The target is a bacterial ribonuclease H.

Target sequence: MASKFYAVKKGKIPGIYNSWDDCKKMVDGFPGAVYKSFKTLEEAETFVGAEDTSRKRSEKAEKPDTGKQEQNPAVYAFVDGSYNIATKVYGYGGFLIHNGEKEVLQGSGNDAEMASMRNVSGEILGAMAAVERAIELKLPEVTIYYDYMGIEMWAEGAWKRNRQGTIAYYDYMQSAKNKIRIKFVKVKGHSGVDGNEEADRLAKEAVGNTI

Starting minibinder sequence: QEESFDDIVDQYNEALLDLFLQFVPSDPGLAGAFRKLFRAFKARLKSAAQKFKKKGVSSHKKGRKKLKRQFRDELSDLVDDFQIRLLRIEERSQ

The predicted pose of the binder on its target:
Amino acid sequence: MASKFYAVKKGKIPGIYNSWDDCKKMVDGFPGAVYKSFKTLEEAETFVGAEDTSRKRSEKAEKPDTGKQEQNPAVYAFVDGSYNIATKVYGYGGFLIHNGEKEVLQGSGNDAEMASMRNVSGEILGAMAAVERAIELKLPEVTIYYDYMGIEMWAEGAWKRNRQGTIAYYDYMQSAKNKIRIKFVKVKGHSGVDGNEEADRLAKEAVGNTI
Amino acid sequence: QEESFDDIVDQYNEALLDLFLQFVPSDPGLAGAFRKLFRAFKARLKSAAQKFKKKGVSSHKKGRKKLKRQFRDELSDLVDDFQIRLLRIEERSQ
């Protein structure tokens, strides 16, 4: 009775299917097809995005889990990080929604120690930028949609901080919790969620990465 | 109470995968080396999980909570080491 998710990474139409018959149609007769089944949607989504480094197949399943888009929080942000290997610049992209307004978040940095964490450092900066902006706007709360689990786990102290960047991030977030209510919601990168896709694009722009 | 050793394992497996996926796109020519390292660290995570689960079987409830904290600490170090090793692969390829 357990449901399965059939992830097609390479096939006629890459994506996630909830039946073998649909998956089979996408891989039969396709040279070099790559597919696998998973017990959870999250695993299947990760698989579809895992092996093709230079091309991310948009599956436009952006509203797939929204059997109901119940309600976004009143104040929320999507953030994502990126890294330019040629320049060693890390950066973030995203946006903050408040009072019906959308505000773009972008920034970058070139500190060598932070750069060693690549995209993660960008996402750290993005999360802090979103919280700092919400505080500046005197908002009572902000929900951060993020990709890398460390963003929440470091902020809450659940993960050990072994780097200056993650220590500073934790310290900032502990201080910020005295000023604003912060919530974290993890999203899968490249899952077709509109906010995450936009944040990814903005992060790549911030560090000078092109298509 | 509610978070099992397996829940912790799933959390850190996801972290390893997320890091792996960030490196493969940045240097496709090294994808094989990154994948080999990823598999090695997945195996290390599994080994650590088996070790801590055995300790948990013989522990009281309070002792299991302490073990889960120690387990998280060990896995956090493992994830950091994985990230460092991924970077070193690229550095050596220059």

All structures and outcomes described here are computational predictions for the binding interface, not measurements.

## Trial 1: position 83

The binder receives aspartate in place of Gln83, which hydrogen-bonds from helix 3 to target Arg163. Predicted affinity is essentially unchanged, and the replacement is dropped. The binder shifts, and Asp83 forms a salt bridge with target Arg118. Lost contacts with target Met153, Lys160 and Asn162 may offset that gain.

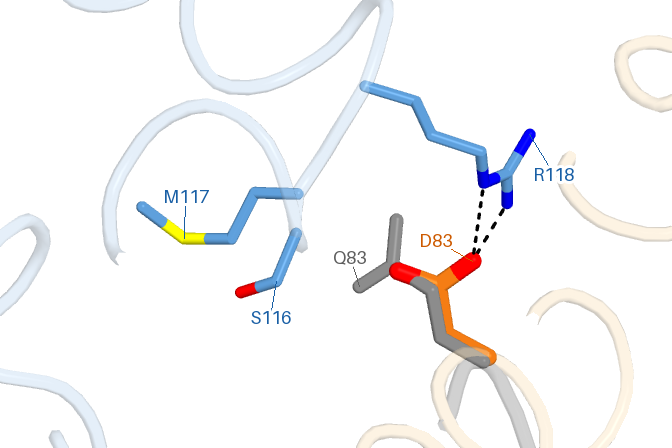
Aspartate in place of Gln83 near target Ser116, Met117 and Arg118, with the old side chain gray, the new one orange and target residues blue. Throughout, dashed lines are the polar contacts of just the one model drawn; the text counts only contacts that most of the models share.

## Trial 2: positions 19 and 21

Binder helix 1 takes lysine in place of Leu19, which rests against target Tyr148, and methionine in place of Leu21, which has no consistent contact. Predicted affinity decreases sharply, and both are discarded. No reliable binding pose emerges. A positive charge may suit the Tyr148 surface poorly, but the two effects cannot be separated.

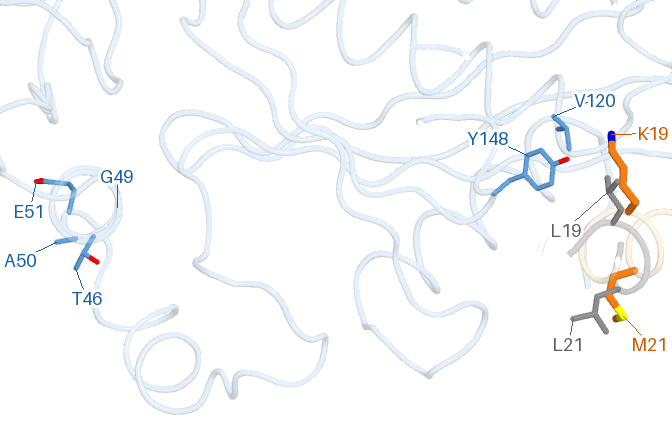
Lysine and methionine in place of Leu19 and Leu21, with target Val120 and Tyr148.

## Trial 3: positions 14 and 76

Asparagine is introduced in place of both Glu14 and Ser76. Binder Glu14 contacts target Met149 and forms salt bridges with Lys186 and Lys188, while Ser76 hydrogen-bonds to the target backbone at Lys160. The variant ranks far worse and is rejected. Its placement becomes uncertain, possibly because the acid facing the two lysines is gone, though either replacement could be responsible.

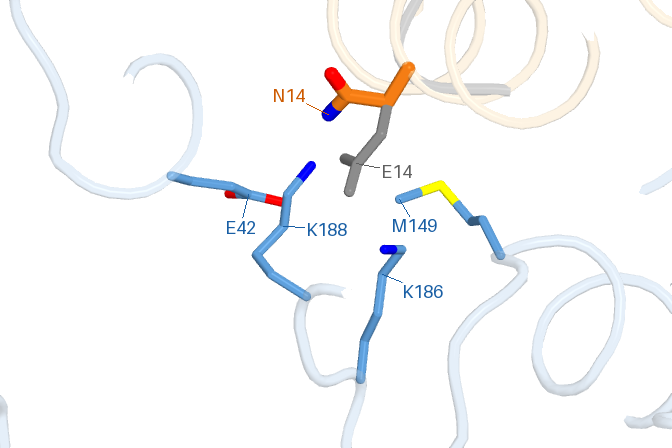
Asparagine in place of Glu14, overlaid on the parent pose near target Met149, Lys186 and Lys188.

## Trial 4: position 77

This trial puts serine in place of binder Asp77, which forms a salt bridge with target Lys160 and a hydrogen bond with Asn162. The replacement is computed to be strongly unfavorable and is not kept. The complex has no dependable model, suggesting that a short, neutral hydroxyl cannot anchor this target loop as the carboxylate does.

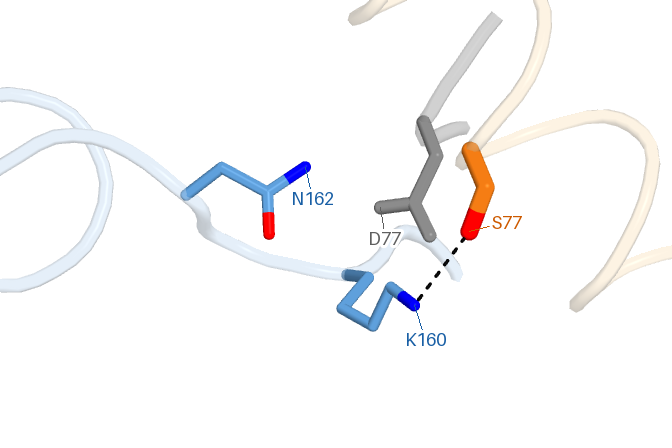
Serine in place of Asp77, with target Lys160 and Asn162.

## Trial 5: positions 14, 23 and 28

The binder takes leucine in place of Glu14, glutamate in place of Phe23 and glutamine in place of Pro28. Glu14 pairs with target Lys186 and Lys188, Phe23 lies against target Arg118, and Pro28 has no regular partner. The set is predicted to diminish binding greatly and is discarded. The binder finds no convincing position. Losing either the acid or the aromatic ring could explain this.

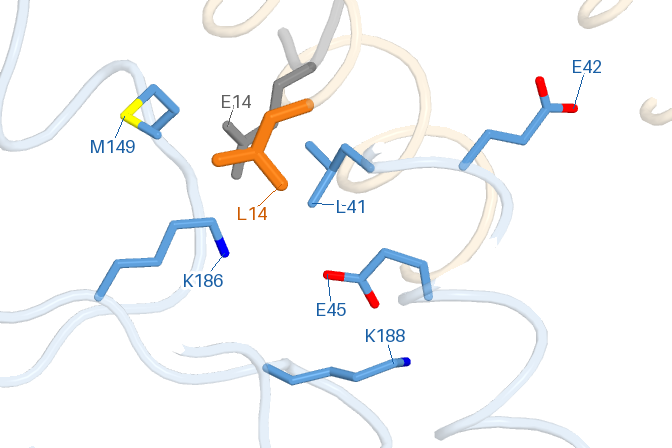
Leucine in place of Glu14, with target Met149, Lys186 and Lys188.

## Trial 6: position 90

Late in binder helix 3, asparagine is tested in place of Glu90, a salt-bridge partner of target Arg118. Predicted affinity decreases steeply, so Glu90 stays. The pose is no longer well defined. The shorter, neutral amide probably cannot replace the charge pair holding this end of the helix.

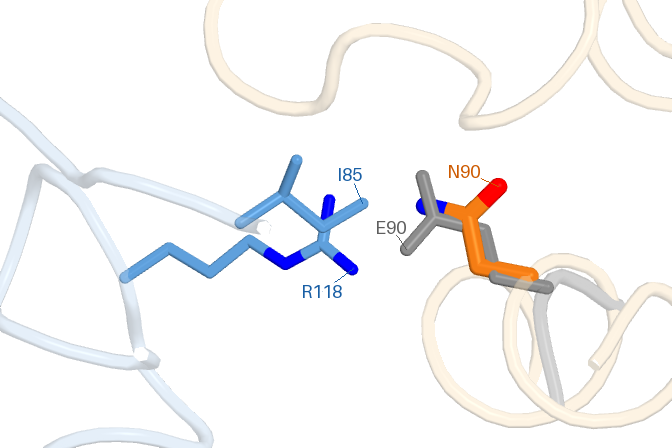
Asparagine in place of Glu90, overlaid on the parent pose near target Ile85 and Arg118.

## Trial 7: position 84

The binder carries aspartate in place of Ile84, which only grazes target Arg163. The variant ranks level with the parent sequence and is not adopted. Asp84 forms a salt bridge with Arg163, while binder Ser76 loses packing against target Lys160. An exposed ion pair may gain little over interactions with water.

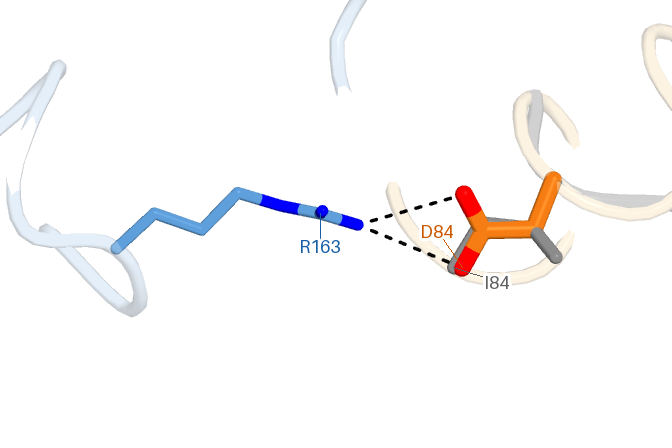
Aspartate in place of Ile84, beside target Arg163.

## Trial 8: positions 18, 20 and 76

This trial combines glutamate in place of Asp18, tryptophan in place of Phe20 and glutamate in place of Ser76. Binder Asp18 contacts target Tyr148 and Lys186 but lies near the like-charged Asp147. Phe20 has no stable contact, and Ser76 meets target Lys160. The combination ranks much worse and is rejected. With no trustworthy pose, the cause is unresolved, although glutamate retains the potential repulsion from Asp147.

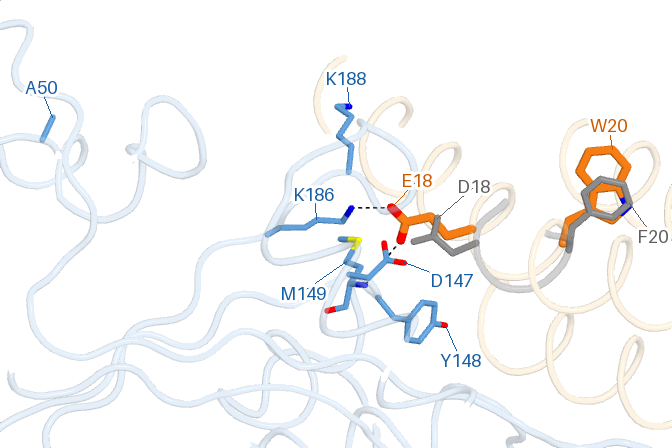
Glutamate and tryptophan in place of Asp18 and Phe20, with target Asp147, Tyr148 and Lys186.

## Trial 9: positions 18, 19 and 87

The binder takes histidine in place of Asp18, glutamine in place of Leu19 and valine in place of Leu87. The first two old residues contact target Tyr148, with Asp18 also between Asp147 and Lys186, and Leu87 contacts target Ser116. Predicted affinity increases, and this variant becomes the parent sequence.

In a shifted pose, His18 keeps the Tyr148 contact without the Lys186 salt bridge, while Gln19 and Val87 only brush their partners. Binder Gln83 gains a hydrogen bond to the Ser116 backbone. Relief of repulsion from Asp147 is a plausible reason, but no replacement is isolated.

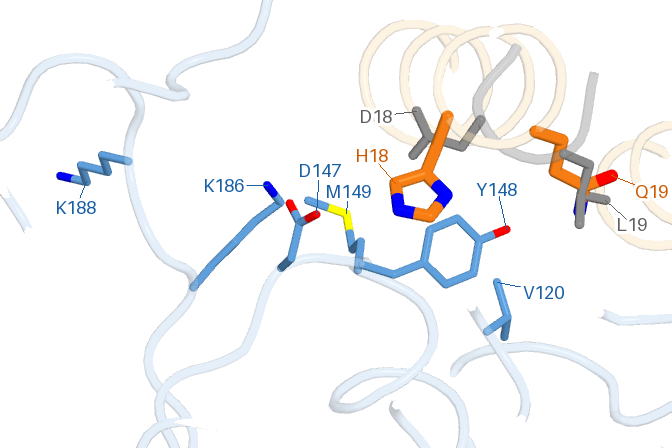
Histidine and glutamine in place of Asp18 and Leu19, with target Asp147, Tyr148 and Lys186.

## Trial 10: positions 12 and 23

Methionine in place of Tyr12 accompanies tyrosine in place of Phe23. Binder Tyr12 both lies against and hydrogen-bonds to target Trp159, and Phe23 contacts target Arg118. The pair is computed to be highly unfavorable and is dropped. No credible complex results. Trp159 may need an aromatic neighbor, or the added hydroxyl at position 23 may fit poorly.

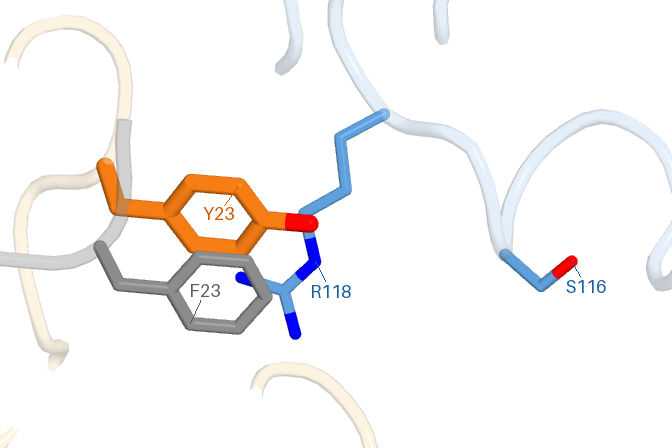
Tyrosine in place of Phe23, with target Ser116 and Arg118.

## Trial 11: positions 12, 14 and 90

Glutamine is introduced in place of both Tyr12 and Glu14, with lysine in place of Glu90. These binder residues engage target Trp159, Lys186 and Arg118, respectively. Predicted affinity decreases markedly, and the parent sequence stands. The binding mode is unresolved. Removing a ring and two salt bridges probably costs too much, and Lys90 may also repel Arg118.

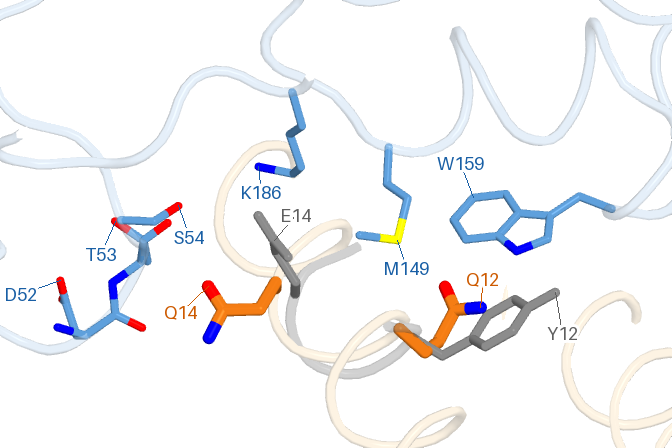
Glutamine in place of Tyr12 and Glu14, overlaid on the parent pose near target Trp159 and Lys186.

## Trial 12: position 79

Binder helix 3 receives leucine in place of Val79, which makes marginal contact with target Tyr148. The replacement is predicted to boost binding and is carried forward. The pose adjusts and Leu79 meets target Trp159, although binder Gln83 loses its hydrogen bond to Arg163. The longer side chain likely buries more of the tryptophan's nonpolar surface.

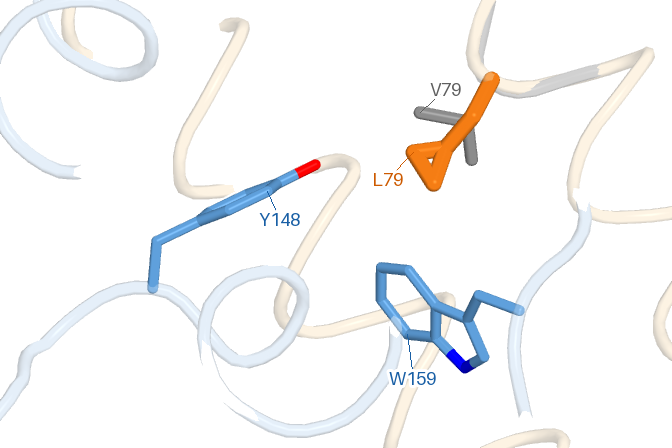
Leucine in place of Val79, with target Tyr148 and Trp159.

## Trial 13: positions 12 and 26

The binder takes phenylalanine in place of Tyr12, the partner of target Trp159, and glutamine in place of Ser26, which scarcely reaches target Ile85 and Arg118. The variant ranks better and becomes the parent sequence.

Phe12 stays against Trp159 without a hydrogen bond, suggesting that the ring matters more than the hydroxyl. The longer Gln26 reaches Ile85, and the shifted pose brings binder Gln83 to target Met117 and Arg163. Either replacement could supply the gain.

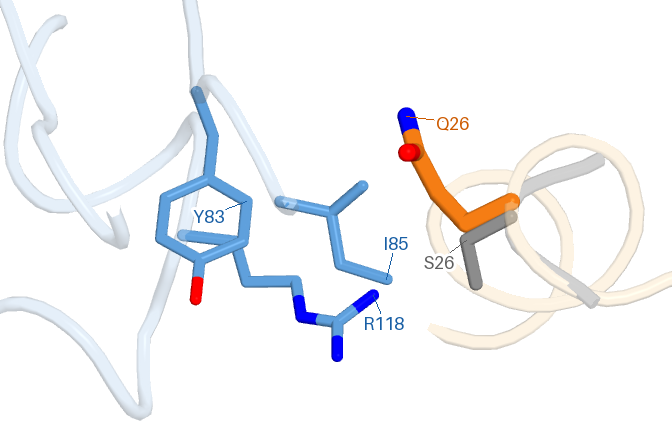
Glutamine in place of Ser26, with target Tyr83, Ile85 and Arg118.

## Trial 14: position 14

Aspartate is tested in place of binder Glu14, which pairs with target Lys186. The replacement is computed to be neutral and is not retained. The salt bridge survives a shift that costs packing at target Lys160 and Met117. Charge appears more important than length here.

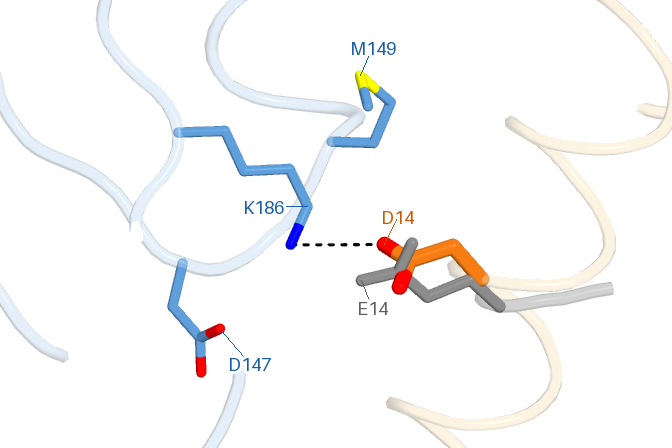
Aspartate in place of Glu14, with target Asp147, Met149 and Lys186.

## Trial 15: position 22

This trial puts phenylalanine in place of binder Gln22, which contacts target Asn119 and hydrogen-bonds to its backbone. Predicted affinity increases, and Phe22 joins the parent sequence. The ring lies against target Tyr83 as well as Asn119, and this aromatic contact probably outweighs the lost bond. As the pose shifts, binder Gln11 and His18 gain hydrogen bonds to target Trp159 and Glu123, while helix 3 trades several packing contacts for one with Arg118.

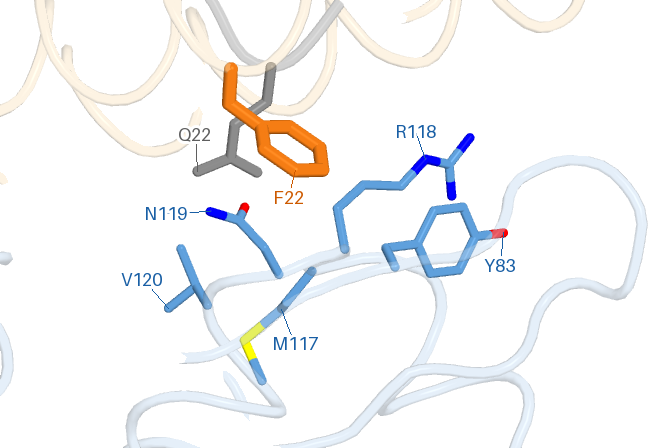
Phenylalanine in place of Gln22, with target Tyr83, Arg118 and Asn119.

## Trial 16: positions 14, 47 and 84

Aspartate in place of both Glu14 and Ile84 is combined with lysine in place of Ser47. Binder Glu14 pairs with target Lys186, Ile84 lightly contacts target Arg163, and Ser47 in helix 2 has no lasting contact. The set is computed to be favorable, and all three are kept.

Asp14 retains its salt bridge, Asp84 forms one with Arg163, and Lys47 gains no partner. Binder His18 switches its hydrogen bond from target Glu123 to Asp147, and Gln19 settles against Tyr148. Each aspartate alone left earlier designs' ranking unchanged, so the gain may depend on the combination, the newer parent sequence or an indirect effect of Lys47.

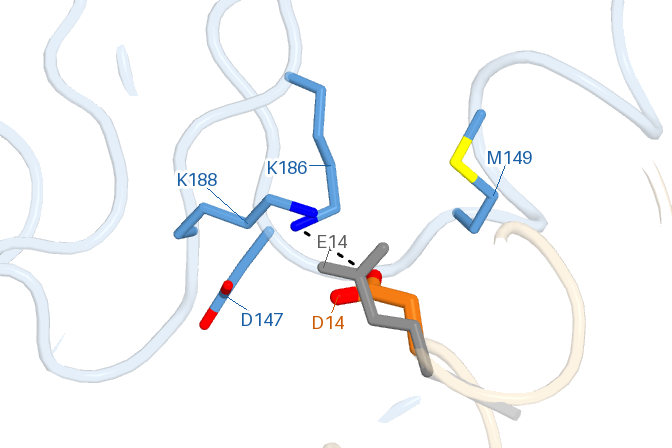
Aspartate in place of Glu14, with target Asp147, Lys186 and Lys188.

## Trial 17: position 67

Helix 3 takes isoleucine in place of binder Leu67, which has no persistent target contact. Predicted affinity holds steady, and Leu67 remains. Isoleucine likewise finds no partner, as expected for a conservative replacement away from the interface.

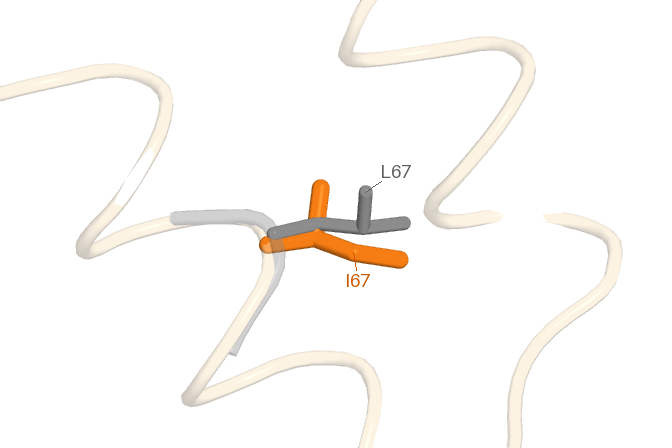
Isoleucine in place of Leu67, with no target residue close enough to show.

## Final design and target preferences

The design from trial 16 is the best overall, ranking far better than the start with a confidently predicted interface.

Final sequence: QEESFDDIVDQFNDALLHQFLFFVPQDPGLAGAFRKLFRAFKARLKKAAQKFKKKGVSSHKKGRKKLKRQFRDELSDLLDDFQDRLVRIEERSQ

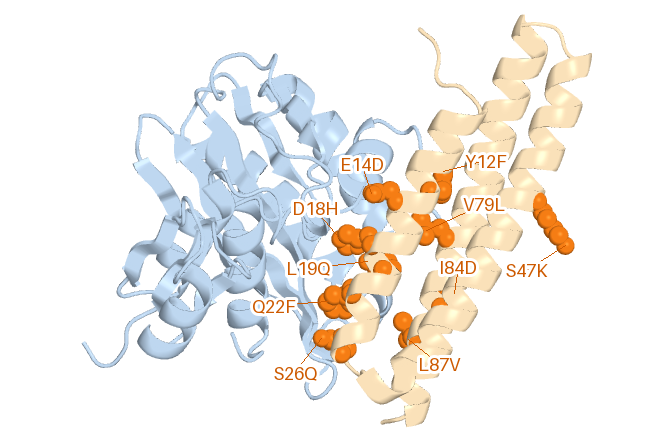
The final complex, with the target pale blue, the binder pale orange and side chains that differ from the start as orange spheres.

The predictions favor nonpolar contact with the target's aromatic residues: binder Phe12, Ala15 and Leu79 around Trp159, and Phe22 against Tyr83. Leu79 and Phe22 have the clearest support, since each improves the ranking alone. Binder His18 and Gln19 suit the surface at target Asp147 and Tyr148, and Phe23 lies along target Arg118, although these positions are tested only in combinations.

The predictions also favor acids facing the target's basic residues: binder Asp77 at Lys160, Glu90 at Arg118, and either aspartate or glutamate at position 14 for Lys186. Binder Asp80 and Asp84 pair with target Arg163, but an added salt bridge is not by itself a predicted gain.

The clearest thing to avoid is removing the charge at binder position 77 or 90. More tentatively, the predictions disfavor a neutral residue at 14, a nonaromatic residue at 12, an acid at 18 beside target Asp147, and replacing Phe23 or Ser76.